Notes on an antibody Fv modelled against a HEAT repeat domain protein from Flavobacterium

A tryptophan on a helix was the most distinctive residue of this site, a broad aromatic surface with a phenylalanine beside it and leucines and an isoleucine nearby. The target was a HEAT repeat domain-containing protein from Flavobacterium, possibly one domain of a longer chain. HEAT repeats are pairs of helices stacked side by side. Around the greasy center lay charged lysines and glutamates, and a loop carrying two histidines and a threonine. No laboratory measurement supports anything below: structures and outcomes alike were computed.

Target sequence: MIYDNYLFKSKEEVIGLLNTGSSENIITALIGAVNGIDDWFWLEGLCLNYLHHTDFWVSKTAINSLGDIARIHKVLNVEKVLSELKLIKENKLSGLIRETVLDIELFVK

Starting Fv, heavy chain (HC) and light chain (LC): VH: EVQLVESGGGLVQPGGSLRLSCAASGFYGLDPGPHWVRQAPGKGLEWVASIDLLADSTYYADSVKGRFTISADTSKNTAYLQMNSLRAEDTAVYYCARLDRRLWANGSYGLAYWGQGTLVTVSS VL: DIQMTQSPSSLSASVGDRVTITCRASQSIGNNLAWYQQKPGKAPKLLIYSASSLQSGVPSRFSGSRSGTDFTLTISSLQPEDFATYYCQQGSISSPPLTFGQGTKVEIK

This is the structural model for those sequences.
Amino acid sequence: MIYDNYLFKSKEEVIGLLNTGSSENIITALIGAVNGIDDWFWLEGLCLNYLHHTDFWVSKTAINSLGDIARIHKVLNVEKVLSELKLIKENKLSGLIRETVLDIELFVK
Amino acid sequence: EVQLVESGGGLVQPGGSLRLSCAASGFYGLDPGPHWVRQAPGKGLEWVASIDLLADSTYYADSVKGRFTISADTSKNTAYLQMNSLRAEDTAVYYCARLDRRLWANGSYGLAYWGQGTLVTVSS
Amino acid sequence: DIQMTQSPSSLSASVGDRVTITCRASQSIGNNLAWYQQKPGKAPKLLIYSASSLQSGVPSRFSGSRSGTDFTLTISSLQPEDFATYYCQQGSISSPPLTFGQGTKVEIK
Repeated sequence: MIYDNYLFKSKEEVIGLLNTGSSENIITALIGAVNGIDDWFWLEGLCLNYLHHTDFWVSKTAINSLGDIARIHKVLNVEKVLSELKLIKENKLSGLIRETVLDIELFVK
Repeated sequence: EVQLVESGGGLVQPGGSLRLSCAASGFYGLDPGPHWVRQAPGKGLEWVASIDLLADSTYYADSVKGRFTISADTSKNTAYLQMNSLRAEDTAVYYCARLDRRLWANGSYGLAYWGQGTLVTVSS
Repeated sequence: DIQMTQSPSSLSASVGDRVTITCRASQSIGNNLAWYQQKPGKAPKLLIYSASSLQSGVPSRFSGSRSGTDFTLTISSLQPEDFATYYCQQGSISSPPLTFGQGTKVEIK
């Protein structure tokens, strides 16, 4: 898959896409936000808000984006993030959750 | 479990000031903001103010605009309502309320969590 | 600004009755409407969100529906604990202001 430029420098631009409610736009906003926004606390909050979305691909993207924040910013509220990941019961996501937890443990001091 | 606890209500003279607090537990991450809703004795519910923590923007009912300021300290998981130039018609129980972030993320905006309320009485 | 006209302002009913409460929006709000129950001395409790979706923990005798700008809360078989005041509410942080209906007091006949 070839991406379009998924990089946003503006929180306003990200929120505009999120407010459309479209799963495709939410996924684009999450990826673009993590790639372009410097505010790790805001990014963490954003990802946590979409973690339990009813669209499987939105939830999957939110989980993967938490791992990306850990790799890029080296900081998260680890206890909070891990407790929220534990609440996800979807079996199809268990492998990604495991990988994401490993990334958090590896990159966040 | 999400819990909201308001504090800071009391008796104040017209023209006075109070600061209300809403301490939250069980919230993780940023969500579209705390809301303040008030209810005058024997009356209905009236929205007062909201803060959108994601967009860093604030909104006020016309009746309080310029007099009240909503804010939040995310490190303390606490929202505030600074009330200045209080008037008799501001007498009410003040509730804080919040969305369920899972519902919000899916386009739903019901206020799922409410505190017990704190009474503000503005009287000579 | 959007006005919410709630009717009736009060009603008397017996246990087991079917109760219907209506809110009308002054303009289109889509499905962005919530219903709350409030008992004296207590905070409001969310019953219905998005016009028709039942909040977790709310008994299935409560239901919501929409026809255009007319919204209805129905209690299929009134129980003793349902005697309360009910409010509709429109608006959100994405679309302020928030507006409540005037309330409907449901009393024992």

Numbering ran sequentially along each chain, not by an antibody scheme. The tryptophan was target W42, its neighbor F41. In the starting model, HC L30 and L54 lay against W42, HC R101 formed a salt bridge with target E84, and the tip of CDR-H3 reached target H52, H53 and T54. This Fv was the first template; each mutant was compared with the template of the moment.

Introducing HC L30K, in CDR-H1, was predicted to lower binding to the target. L30 had rested on target F41 and W42, with its backbone hydrogen-bonded to N49. For K30 the model gave no placement worth trusting. A likely reason was that lysine's charge was poorly suited to an aromatic patch. The template was kept.

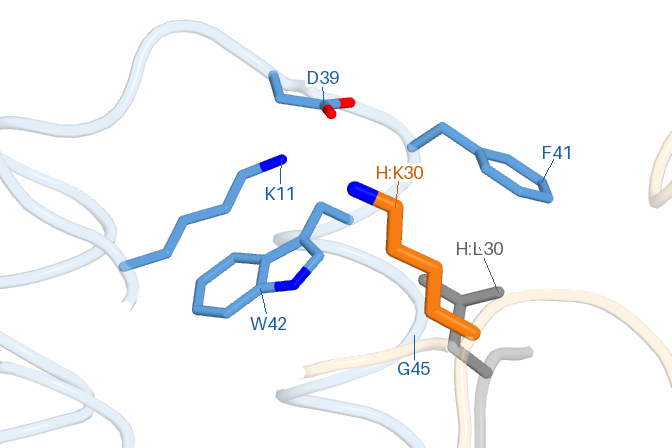
Close-up of HC L30K laid onto the template's pose, with the old side chain gray, the new one orange and target residues, including F41 and W42, blue. These views use one predicted model apiece and draw its polar contacts as dashes; a bond that most other predictions lack is treated as absent in the text.

Edited by HC L54S, in CDR-H2, the binder was predicted to bind the target less strongly. L54 had sat against target I15 and W42, and its backbone had hydrogen-bonded to W42. S54 could not be placed reliably. Serine is small and polar, so it probably offered too little hydrophobic surface here. The template stayed as it was.

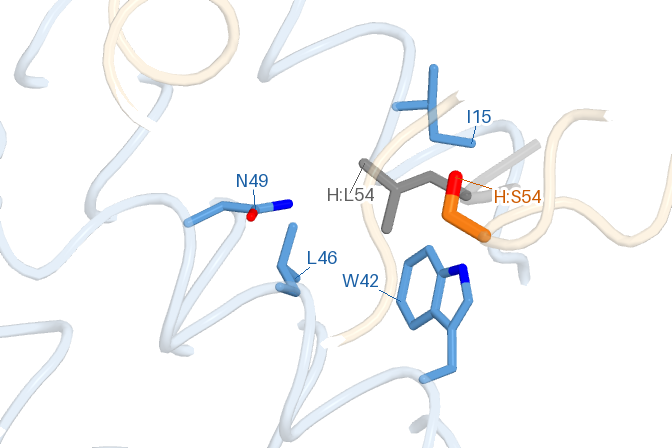
Close-up of HC L54S with target I15, W42, L46 and N49.

With HC Y28L in place, at the start of CDR-H1, the target was expected to be engaged about as well as by the template. Y28 had touched target K80 and E84, and L28 held no lasting contact with the target. The tyrosine's contacts at this edge, both with charged residues, apparently contributed little in this template. The change was not carried forward.

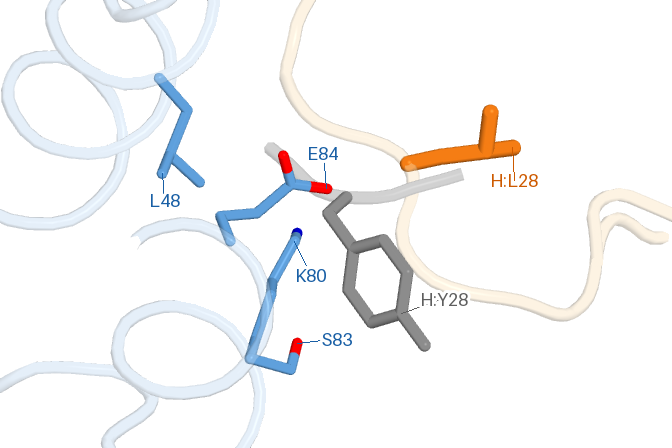
Close-up of HC Y28L with target L48, K80, S83 and E84.

Were the binder to take on HC N106D, in CDR-H3, the computed result would be a loss of binding. N106 had hydrogen-bonded to target H53 and T54, including the backbone of T54, and had lain against both. D106 had no dependable position in the model. The two side chains are nearly the same size, so the likely cause was a negative charge replacing a neutral amide. The template was retained.

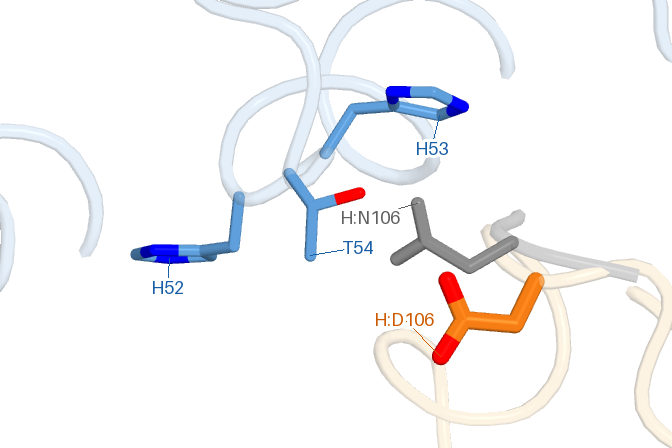
Close-up of HC N106D laid onto the template's pose, with target H52, H53 and T54.

Introducing HC L30F was predicted to lower binding to the target. The leucine's contacts with target F41 and W42, and its backbone bond to N49, were the ones at stake again, and F30 was not placed with confidence. Phenylalanine is hydrophobic and aromatic, so greasy character alone was evidently not enough at this position. The contacts did not show why. L30 stayed.

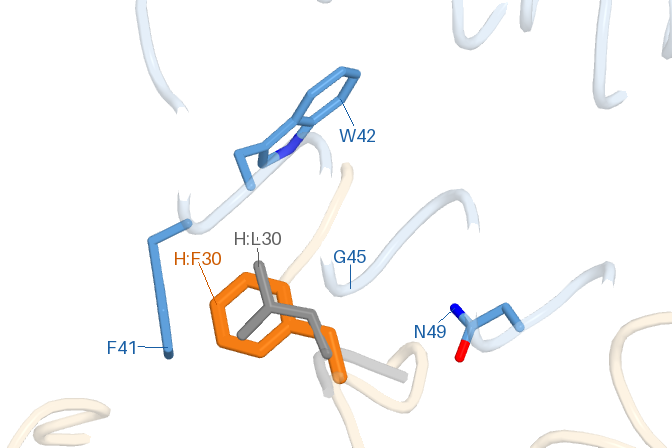
Close-up of HC L30F with target F41, W42, G45 and N49.

Edited by HC L30Y, the binder was predicted to bind the target far more strongly. Y30 kept everything L30 had: target F41 and W42 under the side chain, and the backbone bond to N49. Nearby, HC A55 gained contact with target I15, while HC T74 lost F41. Tyrosine pairs an aromatic ring with a polar hydroxyl, and that combination may be what suited this patch, since the ring alone had not. L30Y entered the template.

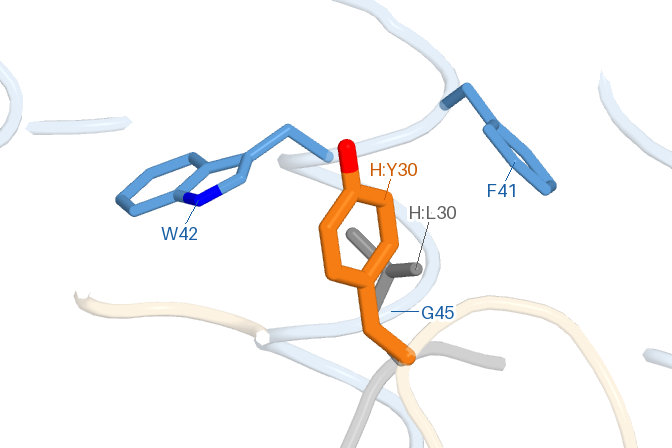
Close-up of HC L30Y with target F41, W42 and G45.

With HC D31L in place, next door in CDR-H1, the target was expected to be engaged less well than by the template. Residue 31 only grazed target N49, before and after. Elsewhere, HC N106 gained a hydrogen bond to H53 and HC A55 lost its contact with I15. These small shifts did not clearly explain the result. D31 was kept.

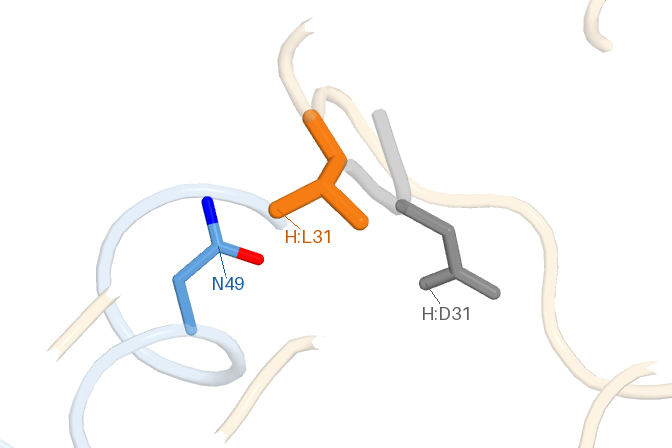
Close-up of HC D31L with target N49.

Were the binder to take on HC Y28T and HC P32W together, both in CDR-H1, the computed result would be a large loss of binding. In this template Y28 lay against target F41, E44, L48, N77 and K80 and hydrogen-bonded to E44, a much fuller set than in the starting model. P32 was only marginally near N49. Neither T28 nor W32 was placed reliably. Threonine has no ring to cover such a surface, which may have contributed, but the pair could not be separated. Neither change was kept.

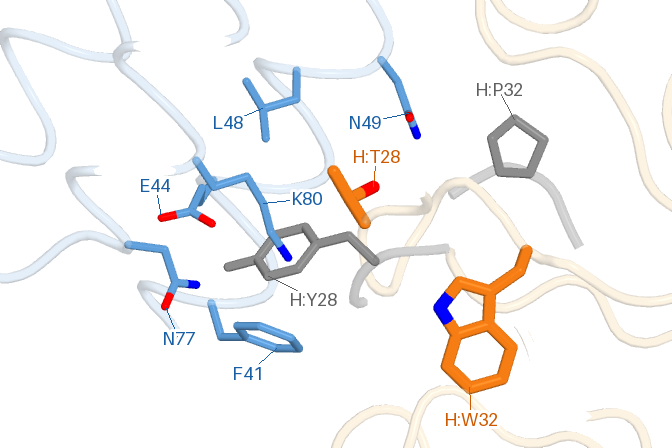
Close-up of HC Y28T and P32W with target F41, E44, L48, N49, N77 and K80.

Introducing HC A55L, in CDR-H2, and HC R102I, in CDR-H3, was predicted to raise binding to the target. A55 had touched only target I15; L55 covered K11, E12 and I15. Residue 102 lay on H52 both before and after. HC R101 also gained a side-chain hydrogen bond to the backbone of L48, though a few contacts at L46, L48 and T54 were lost. Leucine's larger hydrophobic side chain probably helped at 55, but the gain belonged to the pair. Both changes joined the template.

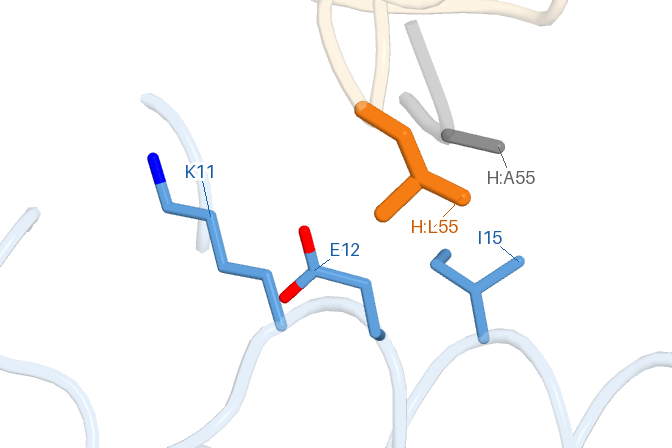
Close-up of HC A55L with target K11, E12 and I15.

Edited by HC D31L, now in the template with L55 and I102, the binder was predicted to bind the target more strongly. D31 had made no lasting contact here, and L31 just reached target N49. The same change had counted against the earlier template, so its value seemed to depend on its surroundings; so slight a contact did not explain the reversal. L31 was carried forward.

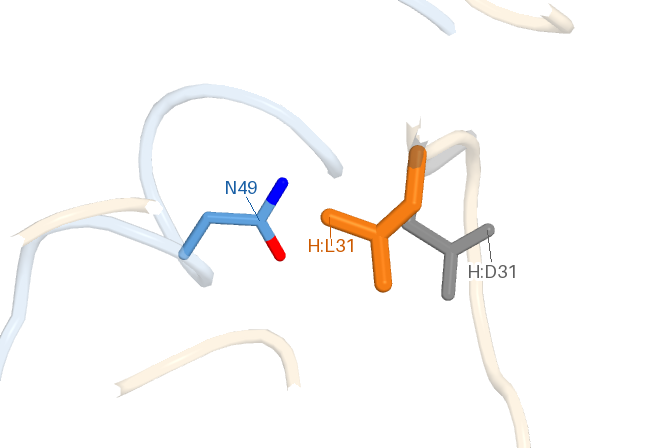
Close-up of HC D31L with target N49.

With HC G29R and HC I102L in place, in CDR-H1 and CDR-H3, the target was expected to be engaged far less well than by the template. G29 had only skimmed target F41, and I102 had rested on H52. Neither replacement could be positioned with confidence. Arginine brought bulk and charge close to an aromatic residue, a plausible source of trouble, but nothing isolated it from I102L. The template was unchanged.

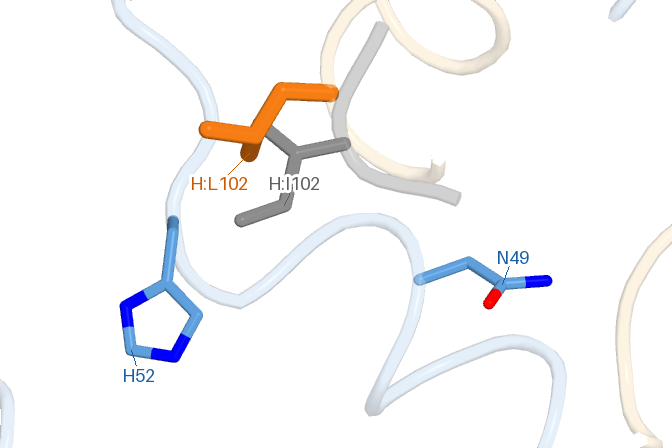
Close-up of HC I102L with target N49 and H52.

Were the binder to take on HC G107N, in CDR-H3, the computed result would be an improvement in binding. G107 had no lasting contact with the target. The side chain of N107 hydrogen-bonded to the backbone of target L18 and lay against G21. A polar side chain where glycine had none probably accounted for the gain. N107 joined the template.

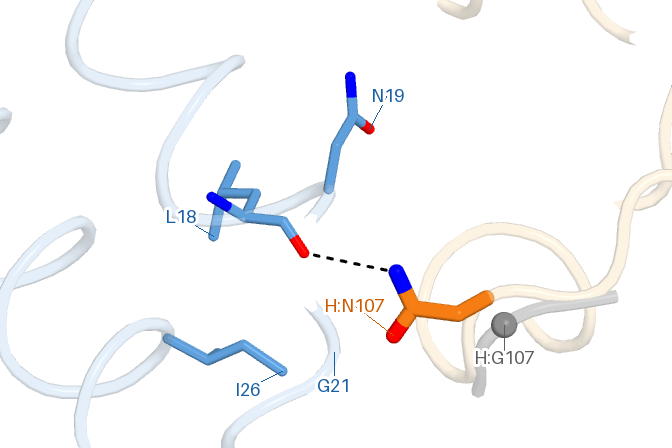
Close-up of HC G107N with target L18, N19, G21 and I26.

Introducing HC Y28W and HC L54W together was predicted to lower binding to the target by a wide margin. Y28 had covered target F41, E44, L48, N77 and K80, with hydrogen bonds to E44 and N77; W28 kept no stable contact. W54 still lay on I15 and W42 and added L46, but the backbone bond to W42 was gone, and HC W104 lost L46. Tryptophan's extra bulk may have disturbed the fit, though the two changes could not be told apart. Both were dropped.

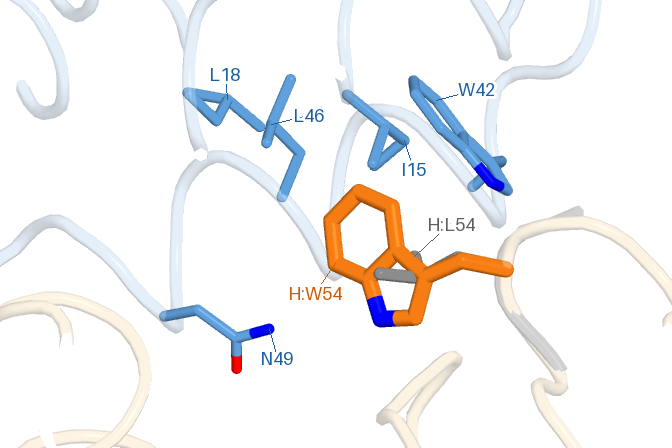
Close-up of HC L54W with target I15, L18, W42, L46 and N49.

Edited by HC Y28L and LC S94D, the latter in CDR-L3, the binder was predicted to bind the target less strongly. L28 lost all of Y28's contacts, including the hydrogen bonds to target E44 and N77. D94 gained a hydrogen bond to N19, where S94 had made only passing contact, and the backbone of HC Y30 gained one to N49. Leucine cannot replace tyrosine's polar contacts, which probably outweighed those gains, although the pair was never split. The template stood.

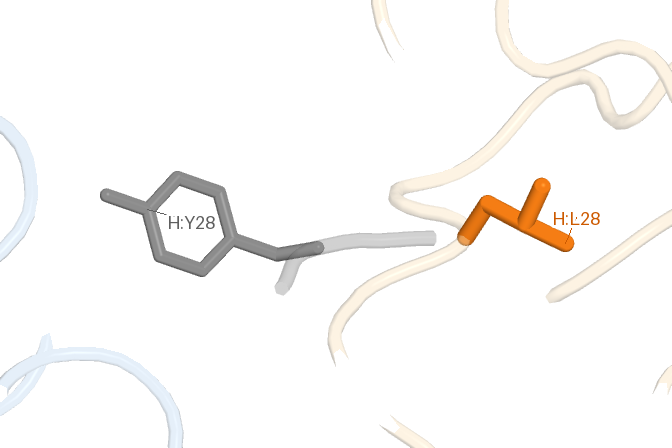
Close-up of HC Y28L, with the old binder laid onto the new pose and no target residue near enough to be drawn.

With HC Y30H in place, the target was expected to be engaged less well than by the template. H30 still lay on target F41 and W42 and even gained a backbone hydrogen bond to N49, but HC L54 lost its contact with W42. Histidine's ring is smaller and more polar than tyrosine's, and probably covered the aromatic pair less well. Y30 was kept.

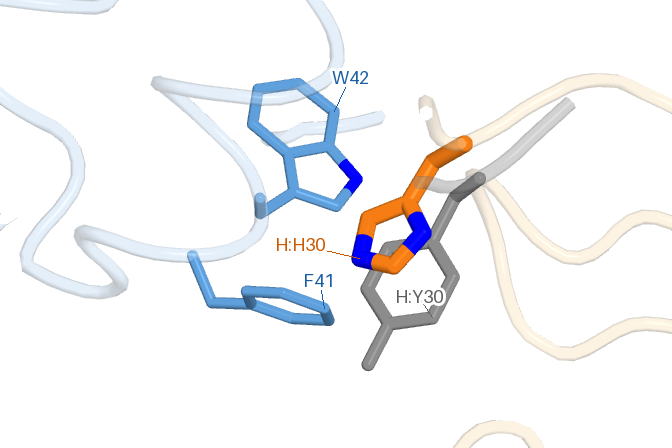
Close-up of HC Y30H with target F41 and W42.

The overall best was therefore the template carrying HC L30Y, A55L, R102I, D31L and G107N, predicted to bind far better than the starting Fv, with a confidently modelled interface.

Final Fv, HC and LC: VH: EVQLVESGGGLVQPGGSLRLSCAASGFYGYLPGPHWVRQAPGKGLEWVASIDLLLDSTYYADSVKGRFTISADTSKNTAYLQMNSLRAEDTAVYYCARLDRILWANNSYGLAYWGQGTLVTVSS VL: DIQMTQSPSSLSASVGDRVTITCRASQSIGNNLAWYQQKPGKAPKLLIYSASSLQSGVPSRFSGSRSGTDFTLTISSLQPEDFATYYCQQGSISSPPLTFGQGTKVEIK

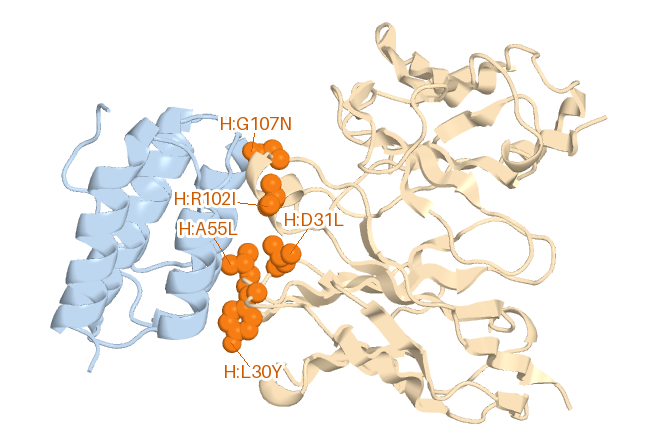
The whole final complex, target pale blue and binder pale orange, with the side chains that differ from the starting Fv shown as orange spheres.

Taken together, the predictions favored a heavy chain that covers target F41 and W42 with the right aromatic residue. HC 30 wanted tyrosine: leucine was weaker, and lysine, phenylalanine and histidine each fell short of the template they were tried in. HC 54 favored leucine over serine, and tryptophan there appeared only in a losing pair. At HC 55, leucine over target K11, E12 and I15 looked useful, though it arrived with isoleucine at HC 102, which sits on H52. HC 28 was best left as tyrosine once it reached E44 and N77; leucine had cost nothing in the starting Fv, and the later losses all came in pairs. On CDR-H3, neutral asparagine suited HC 106, facing H53 and T54, and HC 107, reaching the backbone of L18. Leucine at HC 31 helped only in the later template, so it is worth retesting whenever its neighbors change. The things to avoid were a charge at HC 30 or HC 106 and a small polar residue at HC 54; bulky replacements in CDR-H1 also deserve caution, though those at HC 28, 29 and 32 were only tried alongside other changes.